# Editing a nanobody against ribosomal protein uL29

The target is large ribosomal subunit protein uL29 from unclassified Porticoccaceae.

Target sequence: MRPSELKNKSLDELEKVSLEEQKNHFNLKVRLSTGQLSETHLLKVARRNIARIKTIINSKSGNDNEK

Starting nanobody, numbered sequentially along the chain: AVQLQASGGGFVQPGGSLRLSCAASGFTVSNYAMGWFRQAPGKEREFVSAIRGSGGSTYYADSVKGRFTISRDNSKNTVYLQMNSLRAEDTATYYCARGALFGSDNPEDPATYAVWGQGTQVTVSS

In silico complex, binder last:
Amino acid sequence: MRPSELKNKSLDELEKVSLEEQKNHFNLKVRLSTGQLSETHLLKVARRNIARIKTIINSKSGNDNEK
Amino acid sequence: AVQLQASGGGFVQPGGSLRLSCAASGFTVSNYAMGWFRQAPGKEREFVSAIRGSGGSTYYADSVKGRFTISRDNSKNTVYLQMNSLRAEDTATYYCARGALFGSDNPEDPATYAVWGQGTQVTVSS
């Protein structure tokens, strides 16, 4: 994921994308726990993506006014 | 539930054309890298083409450049593979797959794709 791909999105779009990736992460966790996931690095990718999205959401959502 | 349904395969003569469709459900196709892979019997799965989420940059295997075109229709949540100038060597089962959110630096690597469709058979023979 490229930073520019996140920064060009509206706050509403970023929140929707965050929810989609959280569902993806949950499904990967279920597949891991049932022995159905061979590509375990995908869990780490999903977690990293969620963290990056939330950071951008925080920077856009008015954190400029909060300390 | 996240699902990918590939369709549009069939029998075609050399030099012919087919358009494959990959209908997605349970997610927004324009947010993710989407890829086409193919596998002939007795061979390893081979990268064919990919399209990035958001900006829509496209990638092609050298063996299909100039003949195949990947595209996306966001209103139908569907990815297409237009295959022209088909050859016997293009005979394979074609799979669509969902990759990383927006994309990765390795769109040709099947290990970066988490969700796979069932596949559609393409047979090119005279």
């Amino acid at each position: 994921m490229r930073p520019s791909e996140l920064k060009n999105k509206s706050l509403d779009e970023l929140e929707k994308v965050s929810l989609e990736e959280q569902k993806n992460h949950f499904n990967l966790k279920v597949r891991l726990s049932t022995g159905q996931l061979s590509e375990t690095h995908l869990l780490k990718v999903a977690r990293r993506n969620i963290a990056r999205i939330k950071t951008i959401i925080n920077s856009k959502s008015g954190n400029d006014n909060e300390k | 539930a996240v699902q990918l349904q590939a369709s549009g395969g069939g029998f075609v003569q050399p030099g012919g054309s087919l358009r494959l469709s990959c209908a997605a459900s349970g997610f927004t196709v324009s947010n993710y890298a989407m890829g086409w892979f193919r596998q002939a019997p007795g061979k390893e799965r081979e990268f064919v083409s990919a399209i990035r989420g958001s900006g829509g940059s496209t990638y092609y295997a050298d063996s299909v450049k100039g003949r195949f075109t990947i595209s996306r229709d966001n209103s139908k949540n569907t990815v297409y593979l237009q295959m022209n100038s088909l050859r016997a060597e293009d005979t394979a089962t074609y799979y669509c797959a969902r990759g990383a959110l927006f994309g990765s630096d390795n769109p040709e690597d099947p290990a970066t794709y988490a969700v796979w469709g069932q596949g559609t058979q393409v047979t090119v023979s005279s």

All structures and binding effects here are computed predictions, not measurements.

## CDR1, CDR2 and the target's glutamates

Trial 1. Carrying Y to N at position 32, the binder is predicted to bind about as well as the start, which remains the working design. In CDR1, Y32 hydrogen-bonds to target E21, whereas N32 makes no steady contact. Binder L101 meanwhile gains packing against target I53, so the lost bond may be either unimportant or compensated.

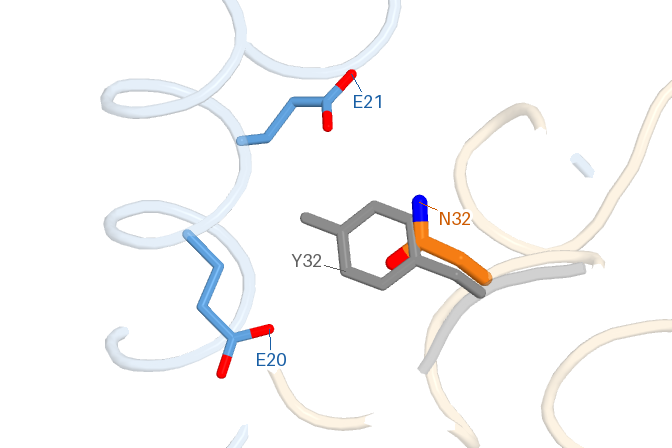
Y to N at position 32, with the old side chain gray, the new one orange, and target E20 and E21 blue. The close-ups each come from a single predicted structure, whose polar contacts are dashed; the text goes by what most predictions agree on, which may be fewer bonds.

Trial 2. The short version for R to W at position 52: likely worse binding. This CDR2 arginine forms a salt bridge with target E5, despite lying near the positive target R2. Tryptophan cannot pair charges that way, which may matter, but the variant has no reliable pose to inspect.

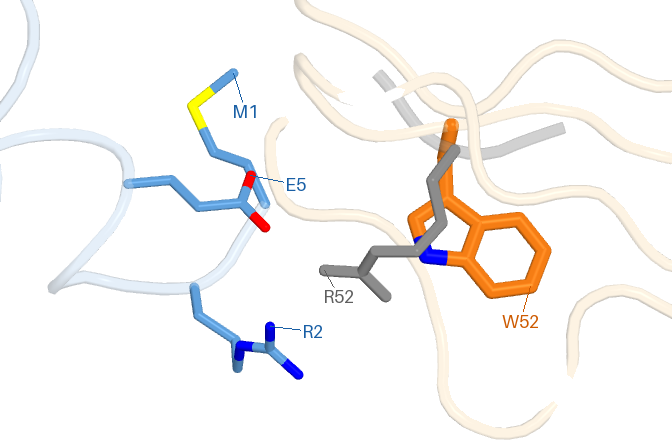
R to W at position 52, with target M1, R2 and E5.

Trial 3. With R to N at position 52 and A to D at position 111 in place, predicted binding is worse. Originally, binder R52 pairs with target E5, and A111 in CDR3 has a backbone hydrogen bond to target H41. The variant cannot be placed confidently. Both edits make the binder more negative, possibly a drawback near target glutamates, but their effects cannot be separated.

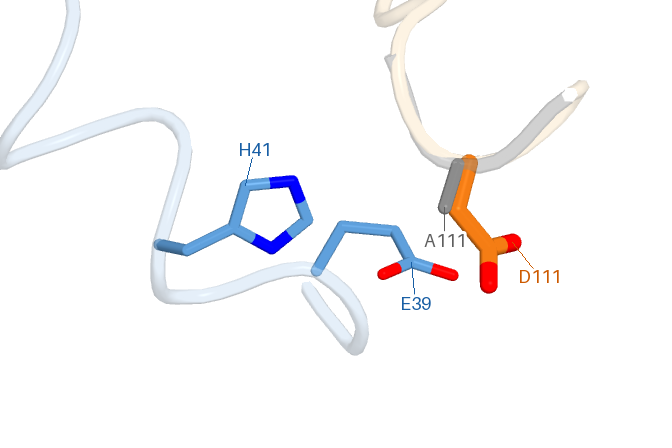
A to D at position 111, laid onto the working design's pose, with target E39 and H41.

Trial 4. Once Y to D at position 32 and G to S at position 103 are made, binding is expected to fall sharply. Binder Y32 bonds to target E21 and G103 only grazes target M1; the new contacts are uncertain. Since asparagine is tolerated at 32, repulsion between aspartate and target E20 and E21 is plausible, though losing a flexible CDR3 glycine could also hurt.

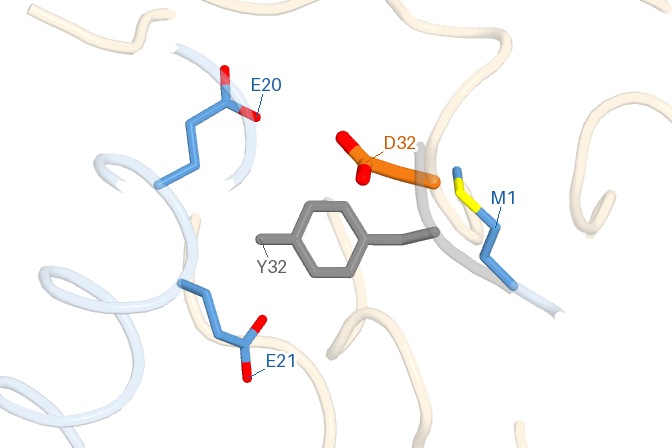
Y to D at position 32, with target M1, E20 and E21.

Trial 5. Carrying R to S at position 52, the binder is predicted to bind less well than the working design. Serine cannot replace the salt bridge to target E5, and no dependable pose emerges. Large and small neutral replacements both lose ground, suggesting that charge matters more than size here.

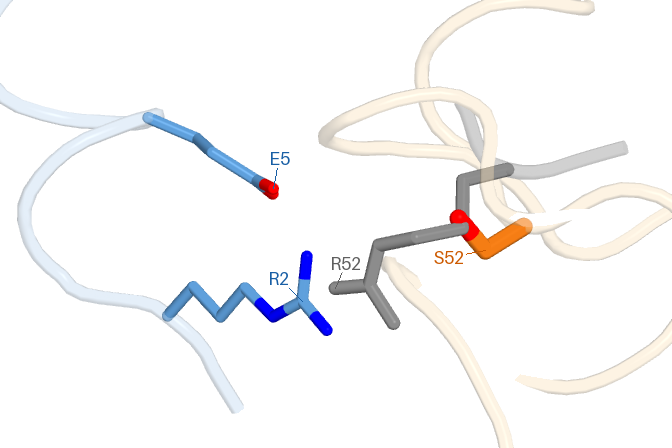
R to S at position 52, with target R2 and E5.

Trial 6. The short version for N to S at position 31: weaker predicted binding. In CDR1, N31 hydrogen-bonds to target E20. Serine may be too short to keep that bond while offering little packing in exchange, although its placement is unresolved.

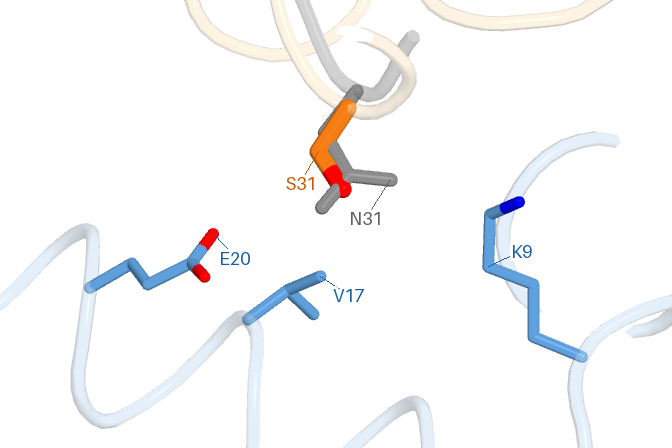
N to S at position 31, with target K9, V17 and E20.

## CDR3 and CDR1 around target V17 and E21

Trial 7. With L to V at position 101 in place, modelled binding is far worse. This CDR3 leucine rests against target M1, V17, E21 and N49. The variant has no trustworthy pose, but valine, being shorter and branched closer to the backbone, probably cannot span that surface.

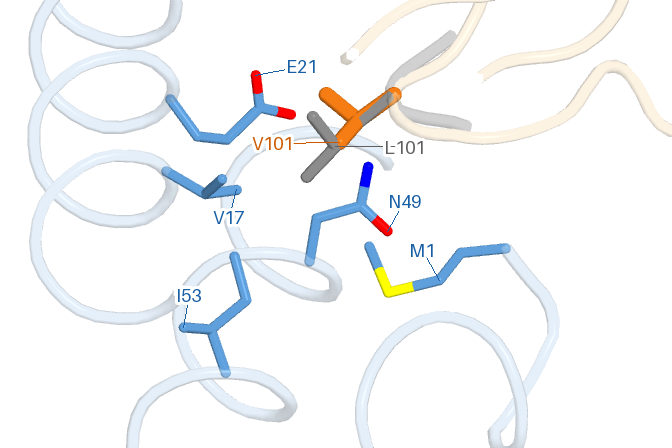
L to V at position 101, laid onto the working design's pose, with target M1, V17, E21, N49 and I53.

Trial 8. Once Y to H at position 32 and T to R at position 112 are made, binding is expected to drop steeply. Binder Y32 bonds to target E21, while T112 just brushes target L42. Neither replacement can be located reliably, so the contacts do not explain the loss or single out an edit.

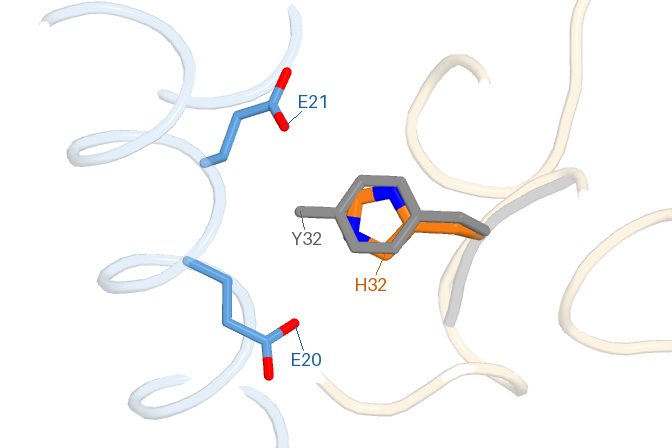
Y to H at position 32, with target E20 and E21.

Trial 9. Carrying L to F at position 101, the binder is greatly impaired in predicted binding. No convincing pose shows how the ring would replace leucine against target M1, V17, E21 and N49. With valine also disfavored, the site seems to need a particular shape as well as hydrophobicity.

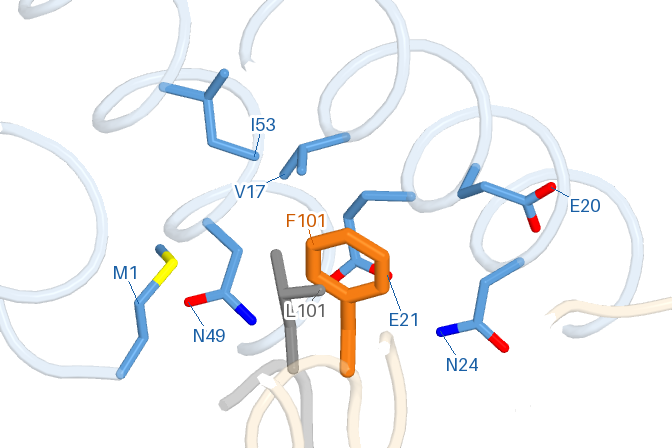
L to F at position 101, with target residues including M1, V17, E21 and N49.

Trial 10. The short version for N to F at position 31 plus R to K at position 52: better predicted binding, and both edits enter the working design. Binder position 31 trades its hydrogen bond to target E20 for packing across E13, K16, V17 and E20. That helical face is charged, but glutamate and lysine have hydrocarbon stems on which a ring can lie.

Binder K52 stays positive but loses the salt bridge to target E5 and holds no steady contact. The new packing is a plausible source of the gain, though neither edit is tested alone.

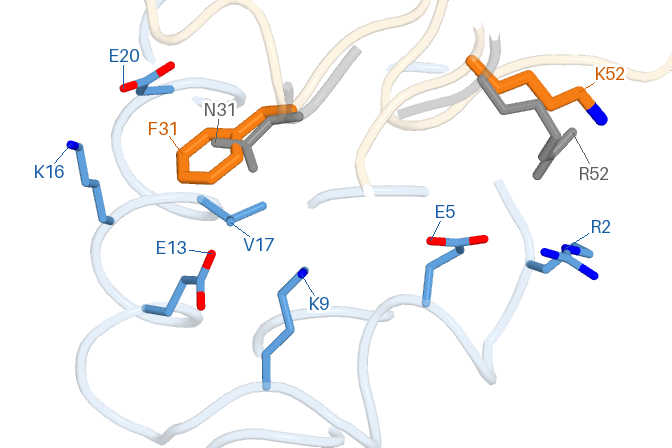
N to F at position 31 and R to K at position 52, with target residues including E5, E13, K16, V17 and E20.

Trial 11. With Y to W at position 32 in place, the binder is predicted to bind far better, and the edit is kept. Tyrosine offers a hydrogen bond to target E21. Tryptophan instead bonds to target E20 and packs against E20, E21 and N24. Its indole combines a broad face with an NH donor, which probably suits a helix presenting both carbon stems and carboxylates.

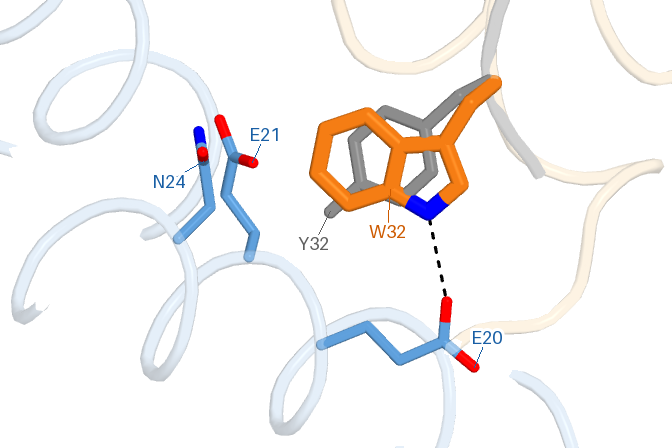
Y to W at position 32, with target E20, E21 and N24.

## CDR1 and the base of CDR3

Trial 12. Once T to R at position 28 and A to N at position 114 are made, binding is expected to fall far below that of the working design. Binder T28 hydrogen-bonds to target K16 and E20, and A114 has a backbone bond to target R31. Arginine might disrupt the threonine's close polar fit or repel target K16, but the pose is uncertain and either edit could be responsible.

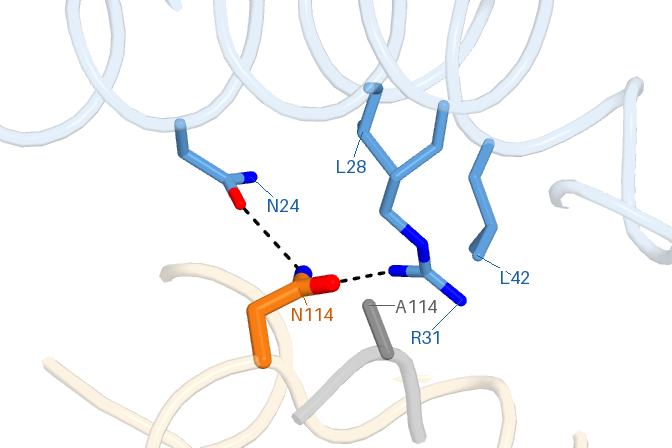
A to N at position 114, with target N24, L28, R31 and L42.

Trial 13. Carrying F to Y at position 31, the binder is essentially unchanged in predicted binding, so F31 stays. Both rings cover target E13, K16, V17 and E20, suggesting that the ring does the work and the hydroxyl adds little.

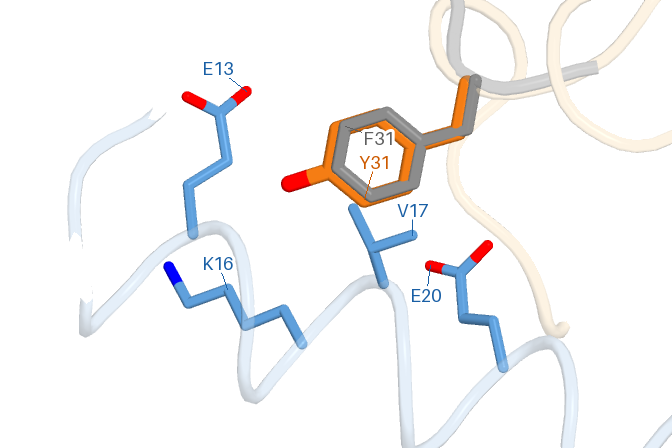
F to Y at position 31, with target E13, K16, V17 and E20.

Trial 14. The short version for A to V at position 114: likely no change in binding. Valine keeps the backbone bond to target R31 and adds packing against target L28 and R31. The extra contact brings no evident benefit, and alanine is retained.

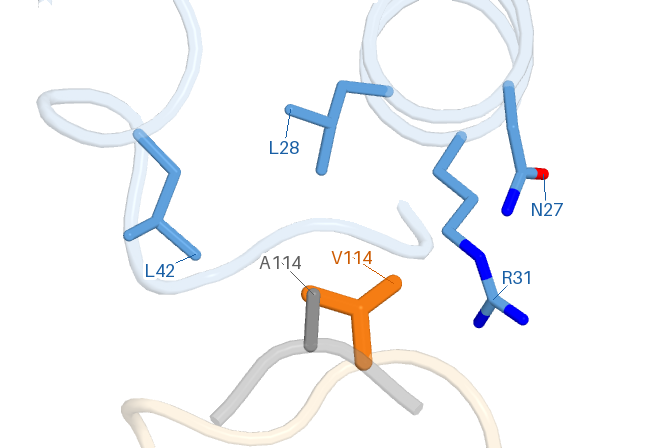
A to V at position 114, with target N27, L28, R31 and L42.

## Around the target's N-terminus

Trial 15. With G to D at position 103 in place, computed binding is worse. Where glycine hardly meets target M1, aspartate hydrogen-bonds to its backbone but also sits near the negative target E5.

The pose shifts. Binder A100 gains a backbone bond to target N24, L101 exchanges target V17 and E21 for V45, and F102 exchanges target L6 for E21. Repulsion and disturbed packing probably outweigh the new bonds.

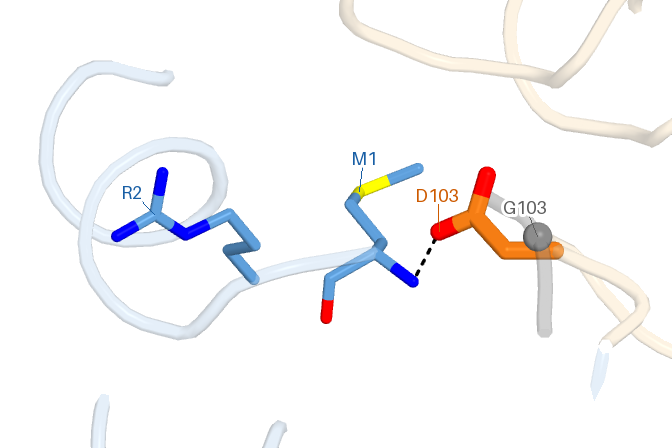
G to D at position 103, with target M1 and R2.

Trial 16. Once F to L at position 31 and F to W at position 102 are made, binding is expected to decrease greatly. Binder L31 reaches only target V17, giving up E13, K16 and E20. Binder W102 keeps target M1, L6 and V17 and gains I53, but loses E5 and K9. Both edits give up packing on charged side chains, and either could account for the drop.

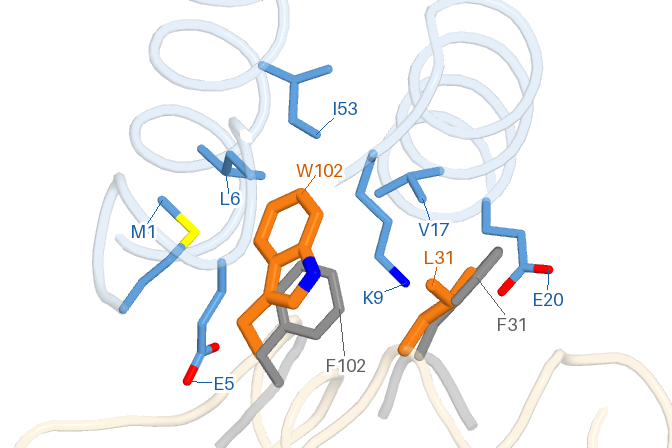
F to L at position 31 and F to W at position 102, with target residues including M1, L6, V17 and I53.

## Along CDR3 and back to CDR1

Trial 17. Carrying T to W at position 112 and A to Y at position 114, the binder is predicted to bind less well. Where threonine skims target L42, tryptophan lies against H41, L42 and V45. Binder Y114 keeps the backbone bond to target R31 and also meets target L42. These added contacts do not explain the loss.

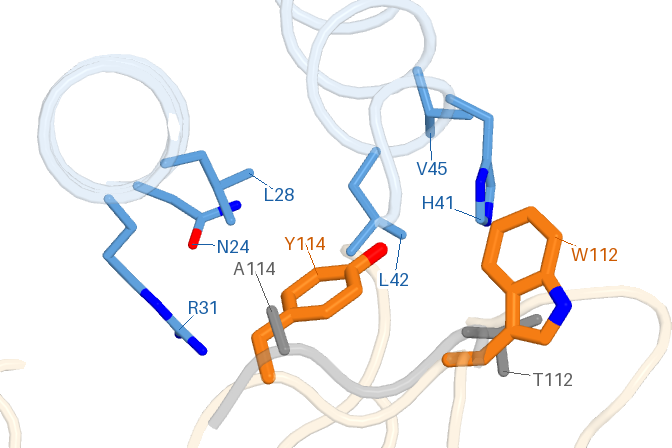
T to W at position 112 and A to Y at position 114, with target residues including R31, H41, L42 and V45.

Trial 18. The short version for T to S at position 112: about the same predicted binding, and threonine stays. Both side chains make only glancing contact with target L42. Binder A111 loses its packing against target E39 at no apparent cost, suggesting that this contact contributes little.

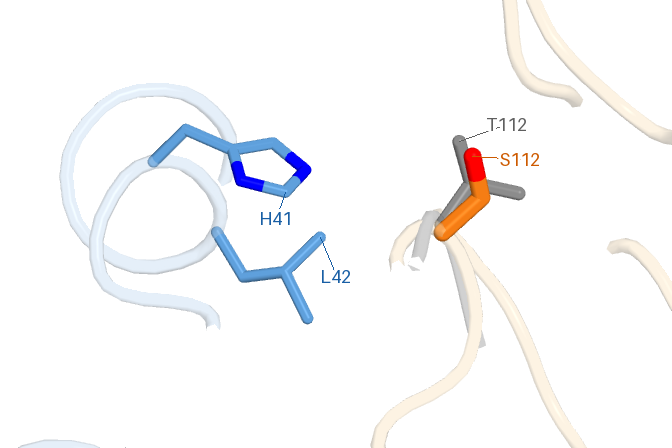
T to S at position 112, with target H41 and L42.

Trial 19. With W to Y at position 32 and L to P at position 101 in place, predicted binding is far worse. The edits remove the indole lying on target E20, E21 and N24 and the leucine lying on target M1, V17 and E21. No reliable pose results. Earlier single edits suggest that both losses matter, and proline may also distort CDR3.

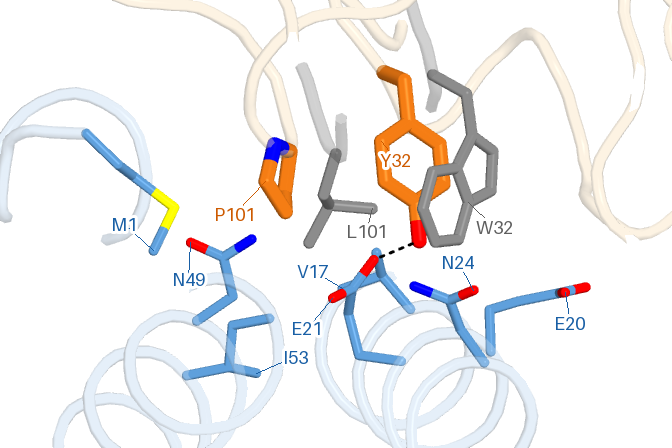
W to Y at position 32 and L to P at position 101, with target residues including M1, V17, E20, E21 and N24.

## The whole interface

The best design comes from trial 11 and carries N to F at position 31, Y to W at position 32 and R to K at position 52. It is predicted to bind far better than the start, with moderate confidence in the modelled interface.

Final sequence: AVQLQASGGGFVQPGGSLRLSCAASGFTVSFWAMGWFRQAPGKEREFVSAIKGSGGSTYYADSVKGRFTISRDNSKNTVYLQMNSLRAEDTATYYCARGALFGSDNPEDPATYAVWGQGTQVTVSS

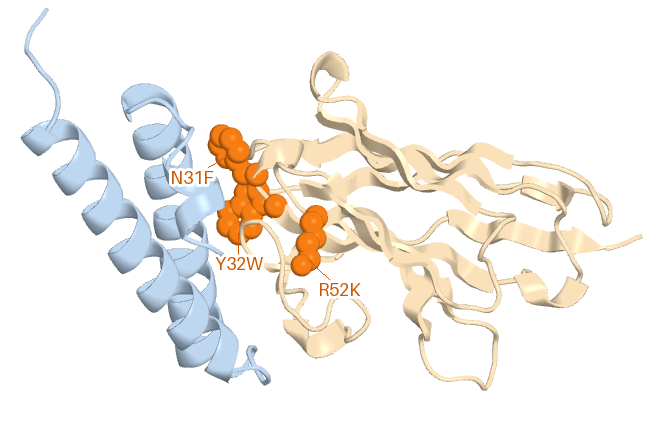
The final complex, with the target pale blue, the binder pale orange and side chains that differ from the start as orange spheres.

The predictions favor aromatic CDR1 side chains along the target helix from E13 to N24: phenylalanine or tyrosine at binder position 31 and, most clearly, tryptophan at 32. In CDR3 they favor leucine at 101 over valine or phenylalanine, beside F102, which covers target M1, E5, L6, K9 and V17.

Hydrogen bonds surround this packing, joining binder T28 to target K16 and E20, S54 to target K9, R98 to target N24, and A114, through a backbone bond, to target R31. A positive residue at binder position 52 appears preferable, even without a steady salt bridge.

The predictions argue against aspartate at binder position 103 and, less certainly because the edits come in pairs, against other acidic residues near target glutamates or bulky ones at binder positions 112 and 114, where small side chains suffice.